# Tuning a Nanobody Against a DUF1579 Protein, One Swap at a Time

The target is a bacterial DUF1579 domain-containing protein.

Target sequence: MPHGRILVAFLAVLTLTASESASASGDTSTAPSTSPAGVEDGQRDFDWEIGAWHTEVRVLADPLSETEDEWLRFEGTSVVRPLLDRRANVVELEVAGPNGRIEGLNMRLYEPHARRWSLTFVNIRNGLLTPSVYGGFHDGVGEFYGDDQLGGRPIKVRFLIYRQGPDRAKFEQAFSQDGGVTWETNWIAVDRRIDPHG

Starting nanobody, numbered sequentially from its first residue: QVQLVESGGGLVRTGGSLRLSCAASGSSFILIYFKWYRQAPGLQREWIATIRPRDGPKYASSVEGRFTGSRENEETVYLYLNNLEPEDTAVYYCEVLEVPDYQRYWGQGTQVTVSS

Modelled complex:
Amino acid sequence: MPHGRILVAFLAVLTLTASESASASGDTSTAPSTSPAGVEDGQRDFDWEIGAWHTEVRVLADPLSETEDEWLRFEGTSVVRPLLDRRANVVELEVAGPNGRIEGLNMRLYEPHARRWSLTFVNIRNGLLTPSVYGGFHDGVGEFYGDDQLGGRPIKVRFLIYRQGPDRAKFEQAFSQDGGVTWETNWIAVDRRIDPHG
Amino acid sequence: QVQLVESGGGLVRTGGSLRLSCAASGSSFILIYFKWYRQAPGLQREWIATIRPRDGPKYASSVEGRFTGSRENEETVYLYLNNLEPEDTAVYYCEVLEVPDYQRYWGQGTQVTVSS
């Protein structure tokens, strides 16, 4: 029995992409780019997401394949909890649909020296970490990149987070098999905040 | 520790039929795509069929019209091999694609031998 496709598929569920976004916009003055760490450090980039969310997910069943694409639907919850003074957070994802359920964690860690986040998905049923992706937020959009494999082929992973006000968010993952020139979306999630006022 | 077991192979005469099955166990994931491959001695493994979760199966041109795939449930699929020819002699393998992580698992294979 060939075990052993390493975790490429785990990354695909909540897989992250690194952002190369430049942060140079809007500052033509001598404002110090080496300002104290609290300015533009990004440690609070996920504060808006803390709390409980109703989550609807569409997942492409067989990405980057020659077969016709099928999208599977799941619905449930995401609960985002802060950890260690907001230097980390975790998403608990629990969704289900006609074909089964998806249960996982997305662990987010802030790297203060690089001023970026790492995001790592864990499928709770097997307990294995997936390759991390890296990035941050710019203009309300989180953009994260990483490297992975799918079916033994090297791929690039892009994960986008769109904050759509205080009570809505959209998440998209895409793969590229040509070094980031073209992308195929394989995960689309829409979150709506579960009313904290009851 | 997903385990895949193919079965149903055997020896048949030209023009005969077999039903292969692939059963997955030990998974709590969604097992979405089952794919069938075959490998004749000395040749590379050839994709022959994909059993899709909701749409009908898809087939390689070499077997379309003769082979029919079906899904029994989330963990078991069949491949009906009809009008077999000696060129269909191979070890037949099942691969399952697991969502959401796109992990792939292979079985040990089941031998199909078609005699003249």

Every structure and every outcome below was computed by a prediction model, and none has been tested at the bench.

## Where CDR1, CDR2 and CDR3 meet the target

The first step paired Arg54Tyr in CDR2 with Pro100Asn in CDR3. In the starting design, the baseline here, Arg54 made a backbone hydrogen bond to the target's Glu70, and its side chain bonded to the backbone of target Trp71. Pro100 lay against target Ile102. Predicted affinity for the pair showed a large decline from the baseline, which stayed as it was. The model could not settle on a placement for either new side chain. Tyr54 lacked arginine's positive charge and Asn100 was more polar than proline, so either may have hurt; the pairing cannot say which.

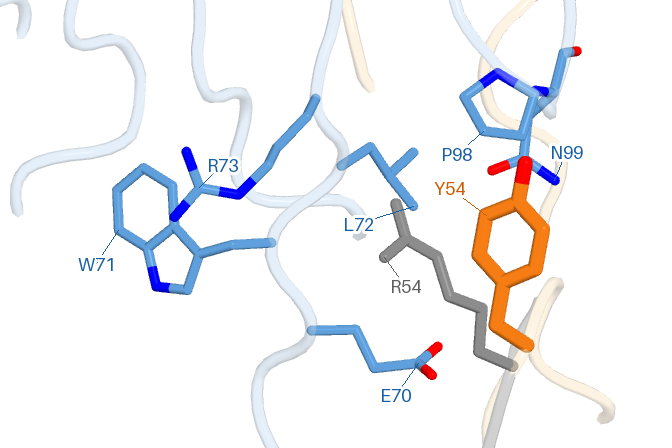
Arg54Tyr, with the old side chain in gray, the new one in orange and target residues, including Glu70, Trp71 and Asn99, in blue. Here and below, any dashes link polar atoms that lie close in one sampled model; the text goes by what most predictions agree on, which may be fewer bonds.

The next step made two CDR1 swaps, Phe29Trp and Tyr33His. Phe29 had rested on target Arg125 and Asn126, and Tyr33 on target Ala61 and Asp62. Per the model, binding relative to the baseline moved neither up nor down to any real degree, so neither swap was kept. The binder shifted its pose: Trp29 reached target Ile102, Glu103, Phe121 and Asn123, while His33 formed a hydrogen bond with target Asp69. Arg54 lost its bond to the Trp71 backbone. New contacts probably made up for lost ones.

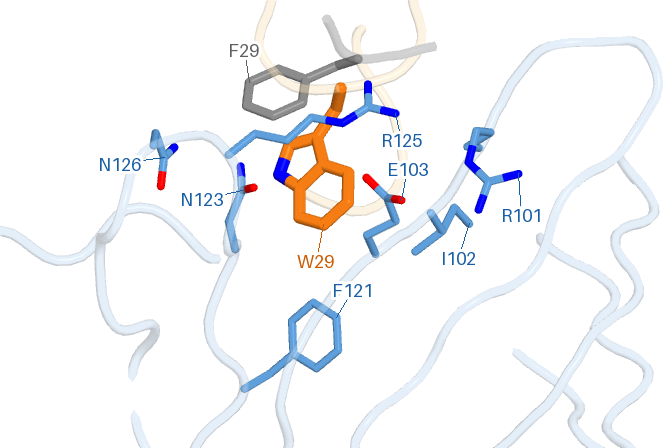
Phe29Trp beside target residues Ile102, Phe121, Asn123 and Arg125.

Arg52Tyr in CDR2 and Asp101Asn in CDR3 followed. Arg52 had formed a salt bridge with target Glu68, whereas Asp101 had only slight contact with target Asn123 and Asn126. The double variant was predicted to lose affinity, and the baseline held. Neither new residue could be placed reliably. Tyrosine is uncharged and could not replace the salt bridge to Glu68, a plausible cost, though Asp101Asn may have added its own.

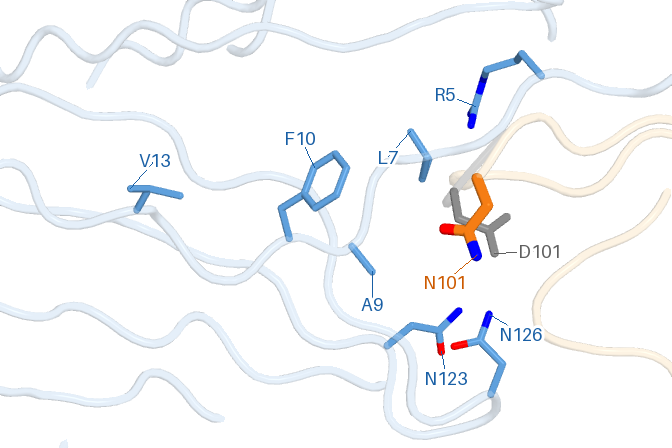
Asp101Asn near target residues Arg5, Leu7, Asn123 and Asn126.

Then came Tyr33Phe in CDR1 with Val99Lys in CDR3. Tyr33 still sat against target Ala61 and Asp62, and Val99 lightly touched target Val59 and Ala61. Under these two swaps, the predicted affinity of the binder moved sharply downward, and they were dropped. No dependable contacts emerged for Phe33 or Lys99. A charged lysine beside nonpolar Val59 and Ala61 is a likely source of trouble, but the effect of Phe33 was not separated from it.

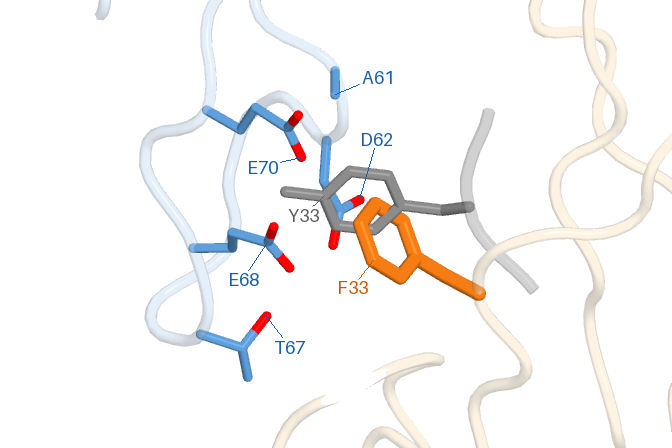
Tyr33Phe near target residues Ala61, Asp62, Thr67 and Glu70.

## From the tip of CDR1 to the edge of CDR3

Two neighbors at the CDR1 tip changed next: Ile30Ser and Leu31Met. Ile30 had covered target Phe74, Asn99, Gly100 and Arg101, while Leu31 had no lasting contact with the target. The variant was expected to gain affinity for the target, and it became the new baseline. Met31 now lay against target Phe74, Asn99, Gly100 and Ile102, while Ser30 kept only light contacts. Ser28 gained hydrogen bonds to Arg125, and Arg54 touched Asn99 but lost its bond to the Trp71 backbone. Nonpolar methionine probably suited Phe74 and Ile102, though the two swaps were not tested apart.

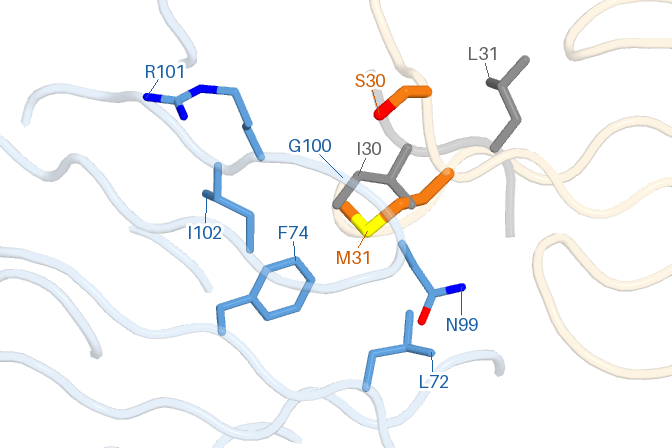
Ile30Ser and Leu31Met facing target residues Leu72, Phe74, Asn99 and Ile102.

From this baseline, Lys58Gln in CDR2 was joined to Pro100Ile in CDR3. Lys58 had formed a salt bridge with target Glu68, and Pro100 had rested on target Ile102. Together, the changes were predicted to decrease the binder's affinity for the target, so the baseline was unchanged. Gln58 kept a hydrogen bond to Glu68, and Ile100 touched target Val8 as well as Ile102. Elsewhere, Ser28 lost its bond to the Arg125 backbone and Phe29 its contact with Asn123. Losing lysine's charge opposite Glu68 may have mattered, but the contacts do not settle which swap was responsible.

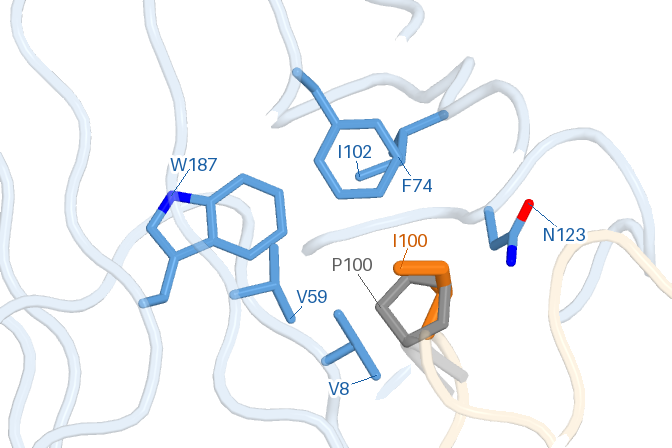
Pro100Ile near target residues Val8, Phe74, Ile102 and Asn123.

The following step combined Pro53Val in CDR2 with Gln103Arg in CDR3. Pro53 had only grazed target Asn99. Gln103 had touched target Arg5, and its side chain had bonded to that residue's backbone. Predicted affinity improved over the baseline, and both swaps were carried forward. Val53 made a backbone hydrogen bond to target Glu70 and lay against Leu72 and Asn99. Arg103 rested on target Leu128, its side chain bonding to the backbone of Leu129, despite sitting near the like-charged Arg5. The whole pose shifted. Valine's nonpolar side chain plausibly suited Leu72, but credit cannot be divided between the two swaps.

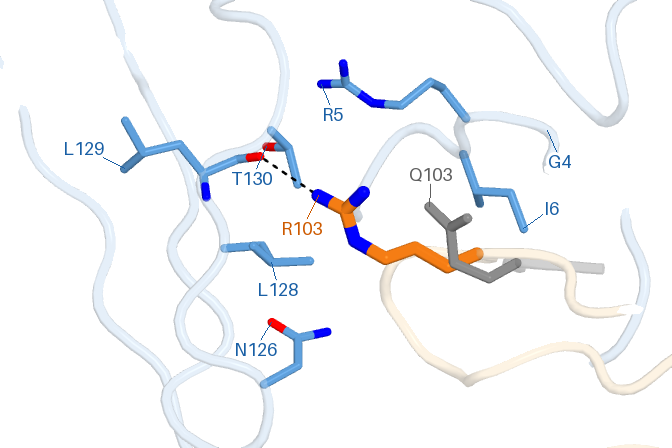
Gln103Arg near target residues Arg5, Asn126, Leu128 and Leu129.

## Along CDR3

Now Leu97Val and Tyr102Asp were tried together on the updated baseline. Leu97 touched target Asp62. Tyr102 was far busier: it lay against target Pro63, Leu150 and Phe175, and its side chain bonded to the backbone of Leu60. Per the model, binding moved far downward relative to the baseline, and the pair was discarded. Neither replacement found a trustworthy position. A small, charged aspartate is a poor substitute for an aromatic ring among Pro63, Leu150 and Phe175, which probably explains much of the loss, although Leu97Val was present too.

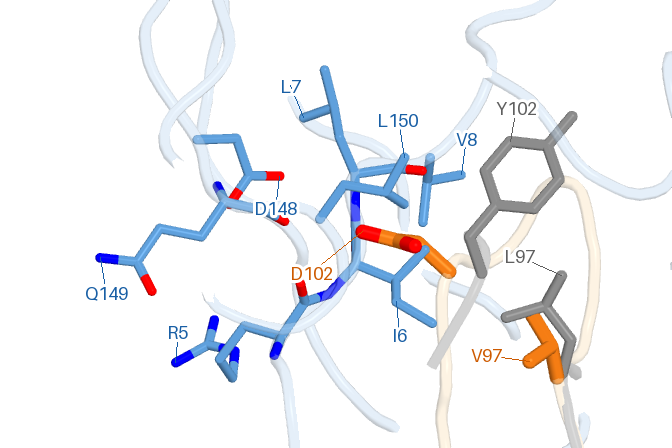
Tyr102Asp and Leu97Val near target residues Ile6, Leu7, Val8 and Leu150.

Tyr102 changed again in the next step, this time to leucine, alongside Glu98Tyr. Glu98 had a hydrogen bond to target Asn126, and Tyr102 had the same partners as before. The Glu98Tyr, Tyr102Leu variant was predicted to lose a great deal of affinity, so the baseline stood. Again, the model offered no clear position for the new side chains. Leucine is nonpolar but has neither the aromatic ring nor the hydroxyl of tyrosine, so both features may matter. Glu98Tyr could also have contributed.

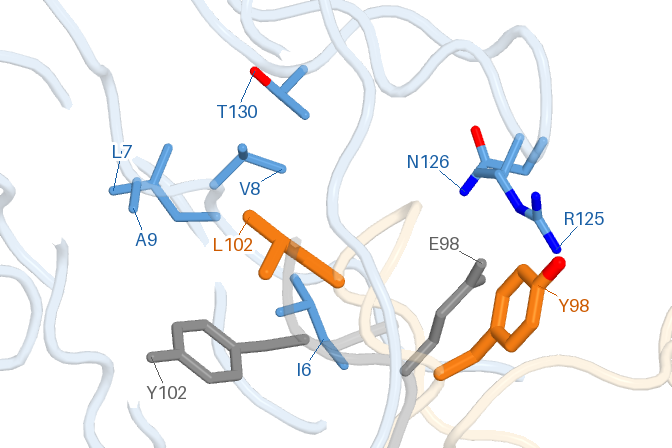
Tyr102Leu and Glu98Tyr near target residues Leu7, Val8, Arg125 and Asn126.

Met31Gln in CDR1 and Asp101Trp in CDR3 came next. Met31 touched target Leu72 and Asn99, and Asp101 had hydrogen bonds to target Asn123 and Asn126. Under this pair, the predicted affinity of the binder did not move appreciably, and the baseline was retained. Gln31 lay against Leu72, Phe74 and Asn99, while Trp101 covered target Val122, Asn123 and Thr130. Glu98 lost its hydrogen bond to Asn126. The large aromatic surface of tryptophan may have offset the lost hydrogen bonds.

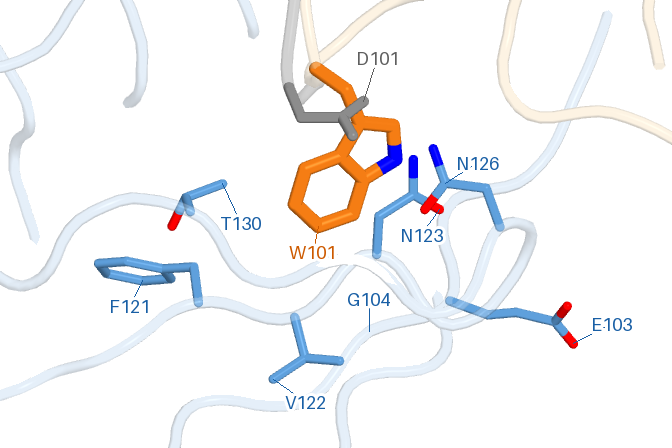
Asp101Trp near target residues Phe121, Val122, Asn123 and Thr130.

The next step joined Ser28Thr in CDR1 to Arg104Tyr in CDR3. Ser28 made slight contact with target Arg125. Arg104 formed a salt bridge with target Asp62 but also sat near the like-charged Arg153. The variant was expected to keep roughly the affinity of the baseline, which was not replaced. Thr28 rested on Arg125, its side chain bonding to that residue's backbone, and Tyr104 moved onto target Leu150 and Gly151. Contacts with Leu150 may have compensated for the lost salt bridge.

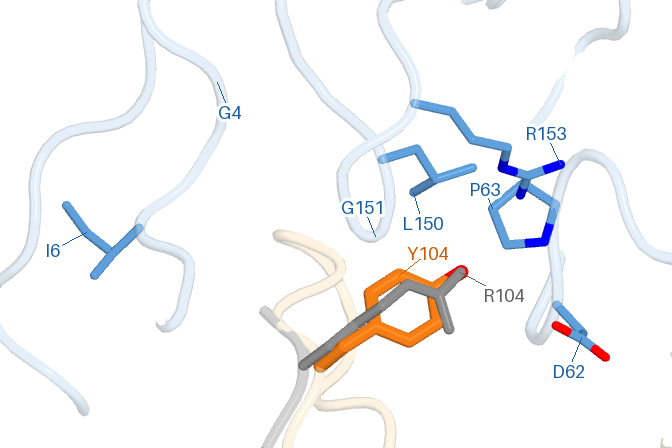
Arg104Tyr near target residues Asp62, Leu150, Gly151 and Arg153.

A single swap followed, Tyr105Asn, near the end of CDR3. Tyr105 had no lasting contact with the target. Within the binder, this change was predicted to leave affinity for the target about where it was, and it was not adopted. Asn105 had no lasting contact either. With no partner before or after, the side chain probably had little to contribute.

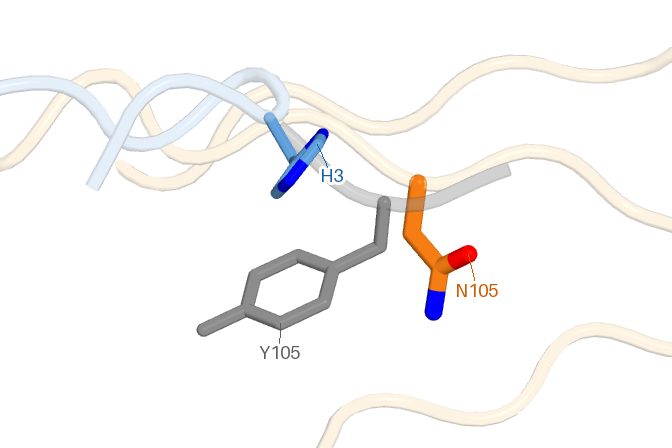
Tyr105Asn near target residue His3.

## CDR2 and the charged rim

Arg54Lys returned to a position seen earlier, now on its own. Arg54 made a backbone hydrogen bond to target Glu70 and sat close to the like-charged Arg73. Predicted affinity showed no clear departure from the baseline, and arginine stayed. Lys54 kept the same backbone bond and the same positive neighbor. Since both side chains are positively charged, the similar result is unsurprising.

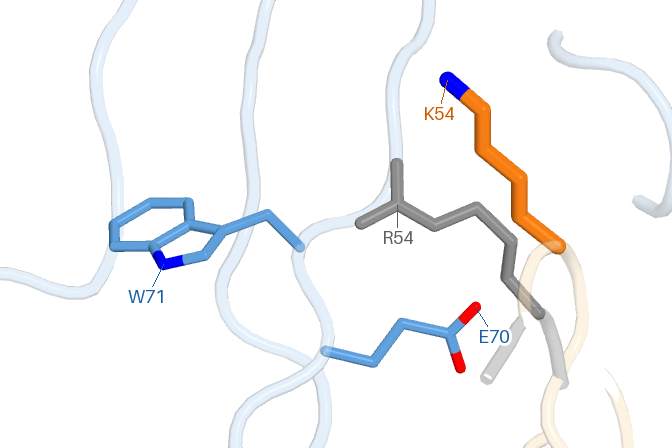
Arg54Lys near target residues Glu70 and Trp71.

Lys58Tyr in CDR2 was then combined with Asp101Asn in CDR3. Lys58 lay against target Thr67, and Asp101 had hydrogen bonds to target Asn123 and Asn126. Per the model, binding fell far below the baseline, and both swaps were set aside. No consistent placement appeared for Tyr58 or Asn101. Asparagine lacks aspartate's negative charge, which may matter here, but the contacts do not reveal which swap did the damage.

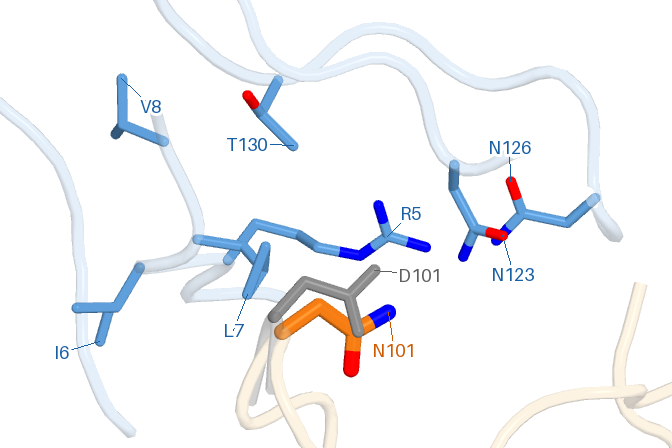
Asp101Asn near target residues Arg5, Val8, Asn123 and Asn126.

Arg104Tyr was tried again, this time with Ser28Asp. The starting points were unchanged: Ser28 only brushed target Arg125, and Arg104 was paired with target Asp62. This variant of the binder was predicted to gain affinity, and it became the new baseline. Asp28 formed a salt bridge with Arg125, while Tyr104 again lay against target Leu150 and Gly151. Because Arg104Tyr had also accompanied Ser28Thr, which brought no clear change, the comparison points to aspartate's negative charge opposite Arg125 as the likely source of the gain.

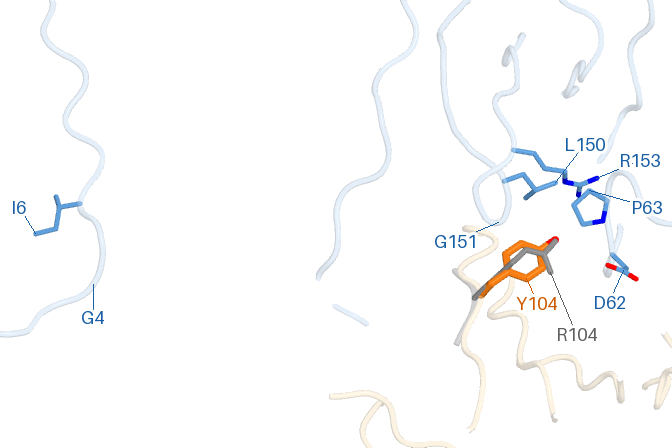
Arg104Tyr near target residues Ile6, Asp62, Leu150 and Gly151.

## The center of CDR1 and its CDR2 neighbors

On that baseline, Tyr33Leu was made alone. Tyr33 rested on target Ala61 and Asp62 and had a hydrogen bond to target Glu70. Under Tyr33Leu, the predicted affinity of the binder moved upward, and leucine was carried forward. Leu33 kept the contacts with Ala61 and Asp62 but gave up the bond to Glu70. Met31 gained contacts with Phe74, Gly100 and Ile102. A smaller, nonpolar side chain probably suited the spot beside Ala61.

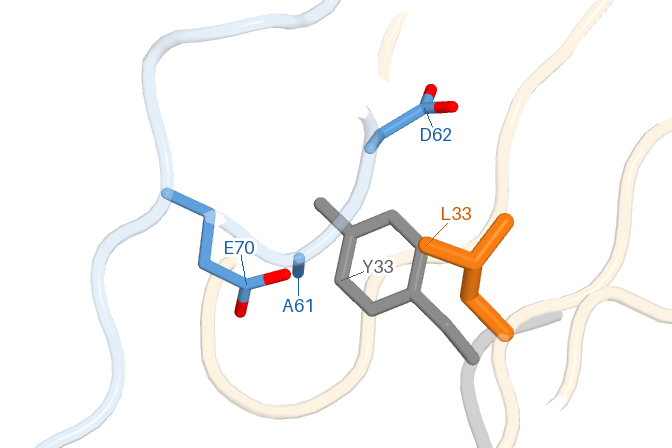
Tyr33Leu near target residues Ala61, Asp62 and Glu70.

Two CDR2 swaps came next, Arg52Lys and Lys58Gln. Arg52 lay against target Glu70, and Lys58 against target Thr67. The variant was expected to keep about the same affinity as the baseline, which remained in place. Lys52 touched Thr67 and Glu70, and Gln58 touched Thr67 and Glu68; both side chains bonded to the backbone of Glu68. Lys52 preserved the positive charge near Glu70, which may be why little changed.

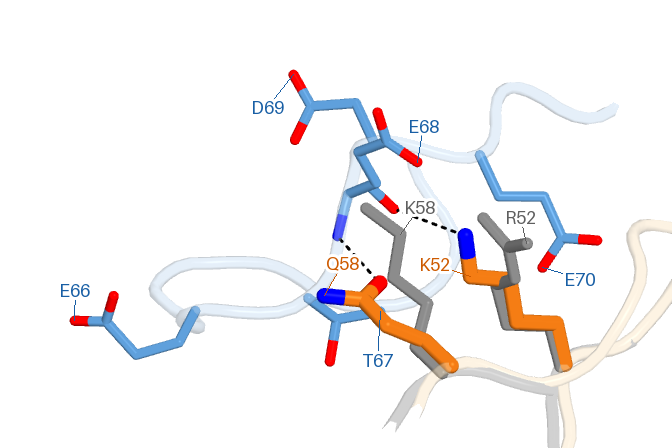
Lys58Gln and Arg52Lys near target residues Thr67, Glu68 and Glu70.

The next step paired Lys35Arg in CDR1 with Val53Leu in CDR2. Lys35 formed a salt bridge with target Asp62. Val53 had a backbone hydrogen bond to target Glu70 and lay against Leu72 and Asn99. Together, the swaps were predicted to decrease the binder's affinity for the target, so the baseline survived. Arg35 kept the salt bridge, but Leu53 retained only the contact with Asn99. Leucine's greater bulk may have fitted this site less well, though Lys35Arg was not tested alone.

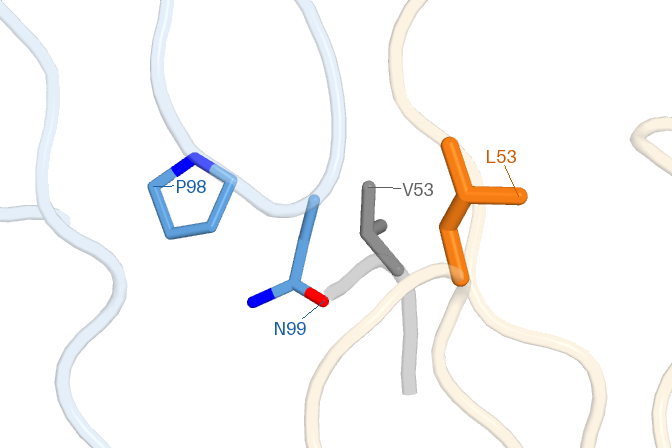
Val53Leu near target residues Pro98 and Asn99.

## The finished interface

The best design overall was the one that gained Tyr33Leu. It also carried Ser28Asp, Ile30Ser, Leu31Met, Pro53Val, Gln103Arg and Arg104Tyr, and its predicted improvement over the starting nanobody was large.

Final nanobody sequence: QVQLVESGGGLVRTGGSLRLSCAASGSDFSMILFKWYRQAPGLQREWIATIRVRDGPKYASSVEGRFTGSRENEETVYLYLNNLEPEDTAVYYCEVLEVPDYRYYWGQGTQVTVSS

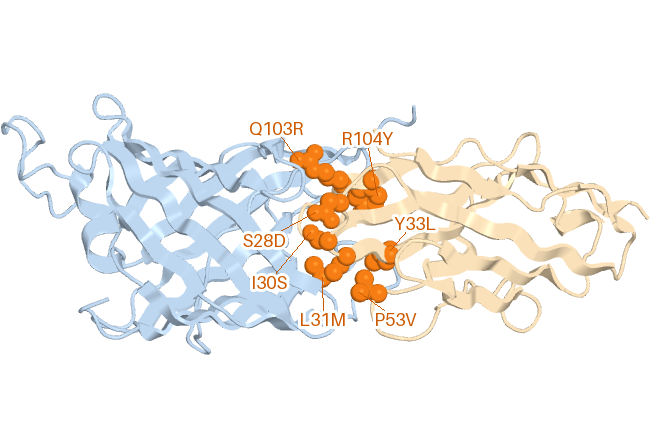
The whole final complex, with the target in pale blue, the binder in pale orange and the side chains that differ from the start as orange spheres.

## What this target wants from a binder

The predictions favor a binder that matches charge at the rim and offers nonpolar or aromatic surface between. At position 28, a negative side chain facing target Arg125 had the clearest support, since threonine in the same setting brought no clear gain. At 33, leucine beside Ala61 was favored on its own; phenylalanine appeared only alongside Val99Lys, so its large loss says little about that residue.

Tyr102 looked like the anchor of CDR3. Both aspartate and leucine there accompanied large predicted losses, which favors keeping an aromatic residue with a hydroxyl among Pro63, Leu150 and Phe175, although each test included another swap. Tyr104 was compatible with nearby Leu150. Met31, Val53 and Arg103 belonged to improved designs, but their separate contributions remain unknown, and glutamine at 31 was tolerated alongside Trp101.

In CDR2, positive charge near Glu70 was a sensible choice: lysine could replace arginine at 54, and at 52 when paired with Lys58Gln, whereas tyrosine at either position came with a loss in a double swap. Position 105 appeared free to vary.

The predictions advise caution with lysine at 99, beside nonpolar target residues, and with replacements for Pro100, though neither was tested alone. Asparagine at 101 accompanied losses twice, yet tryptophan there was tolerated with Gln31, so aspartate is a reasonable choice rather than a proven requirement.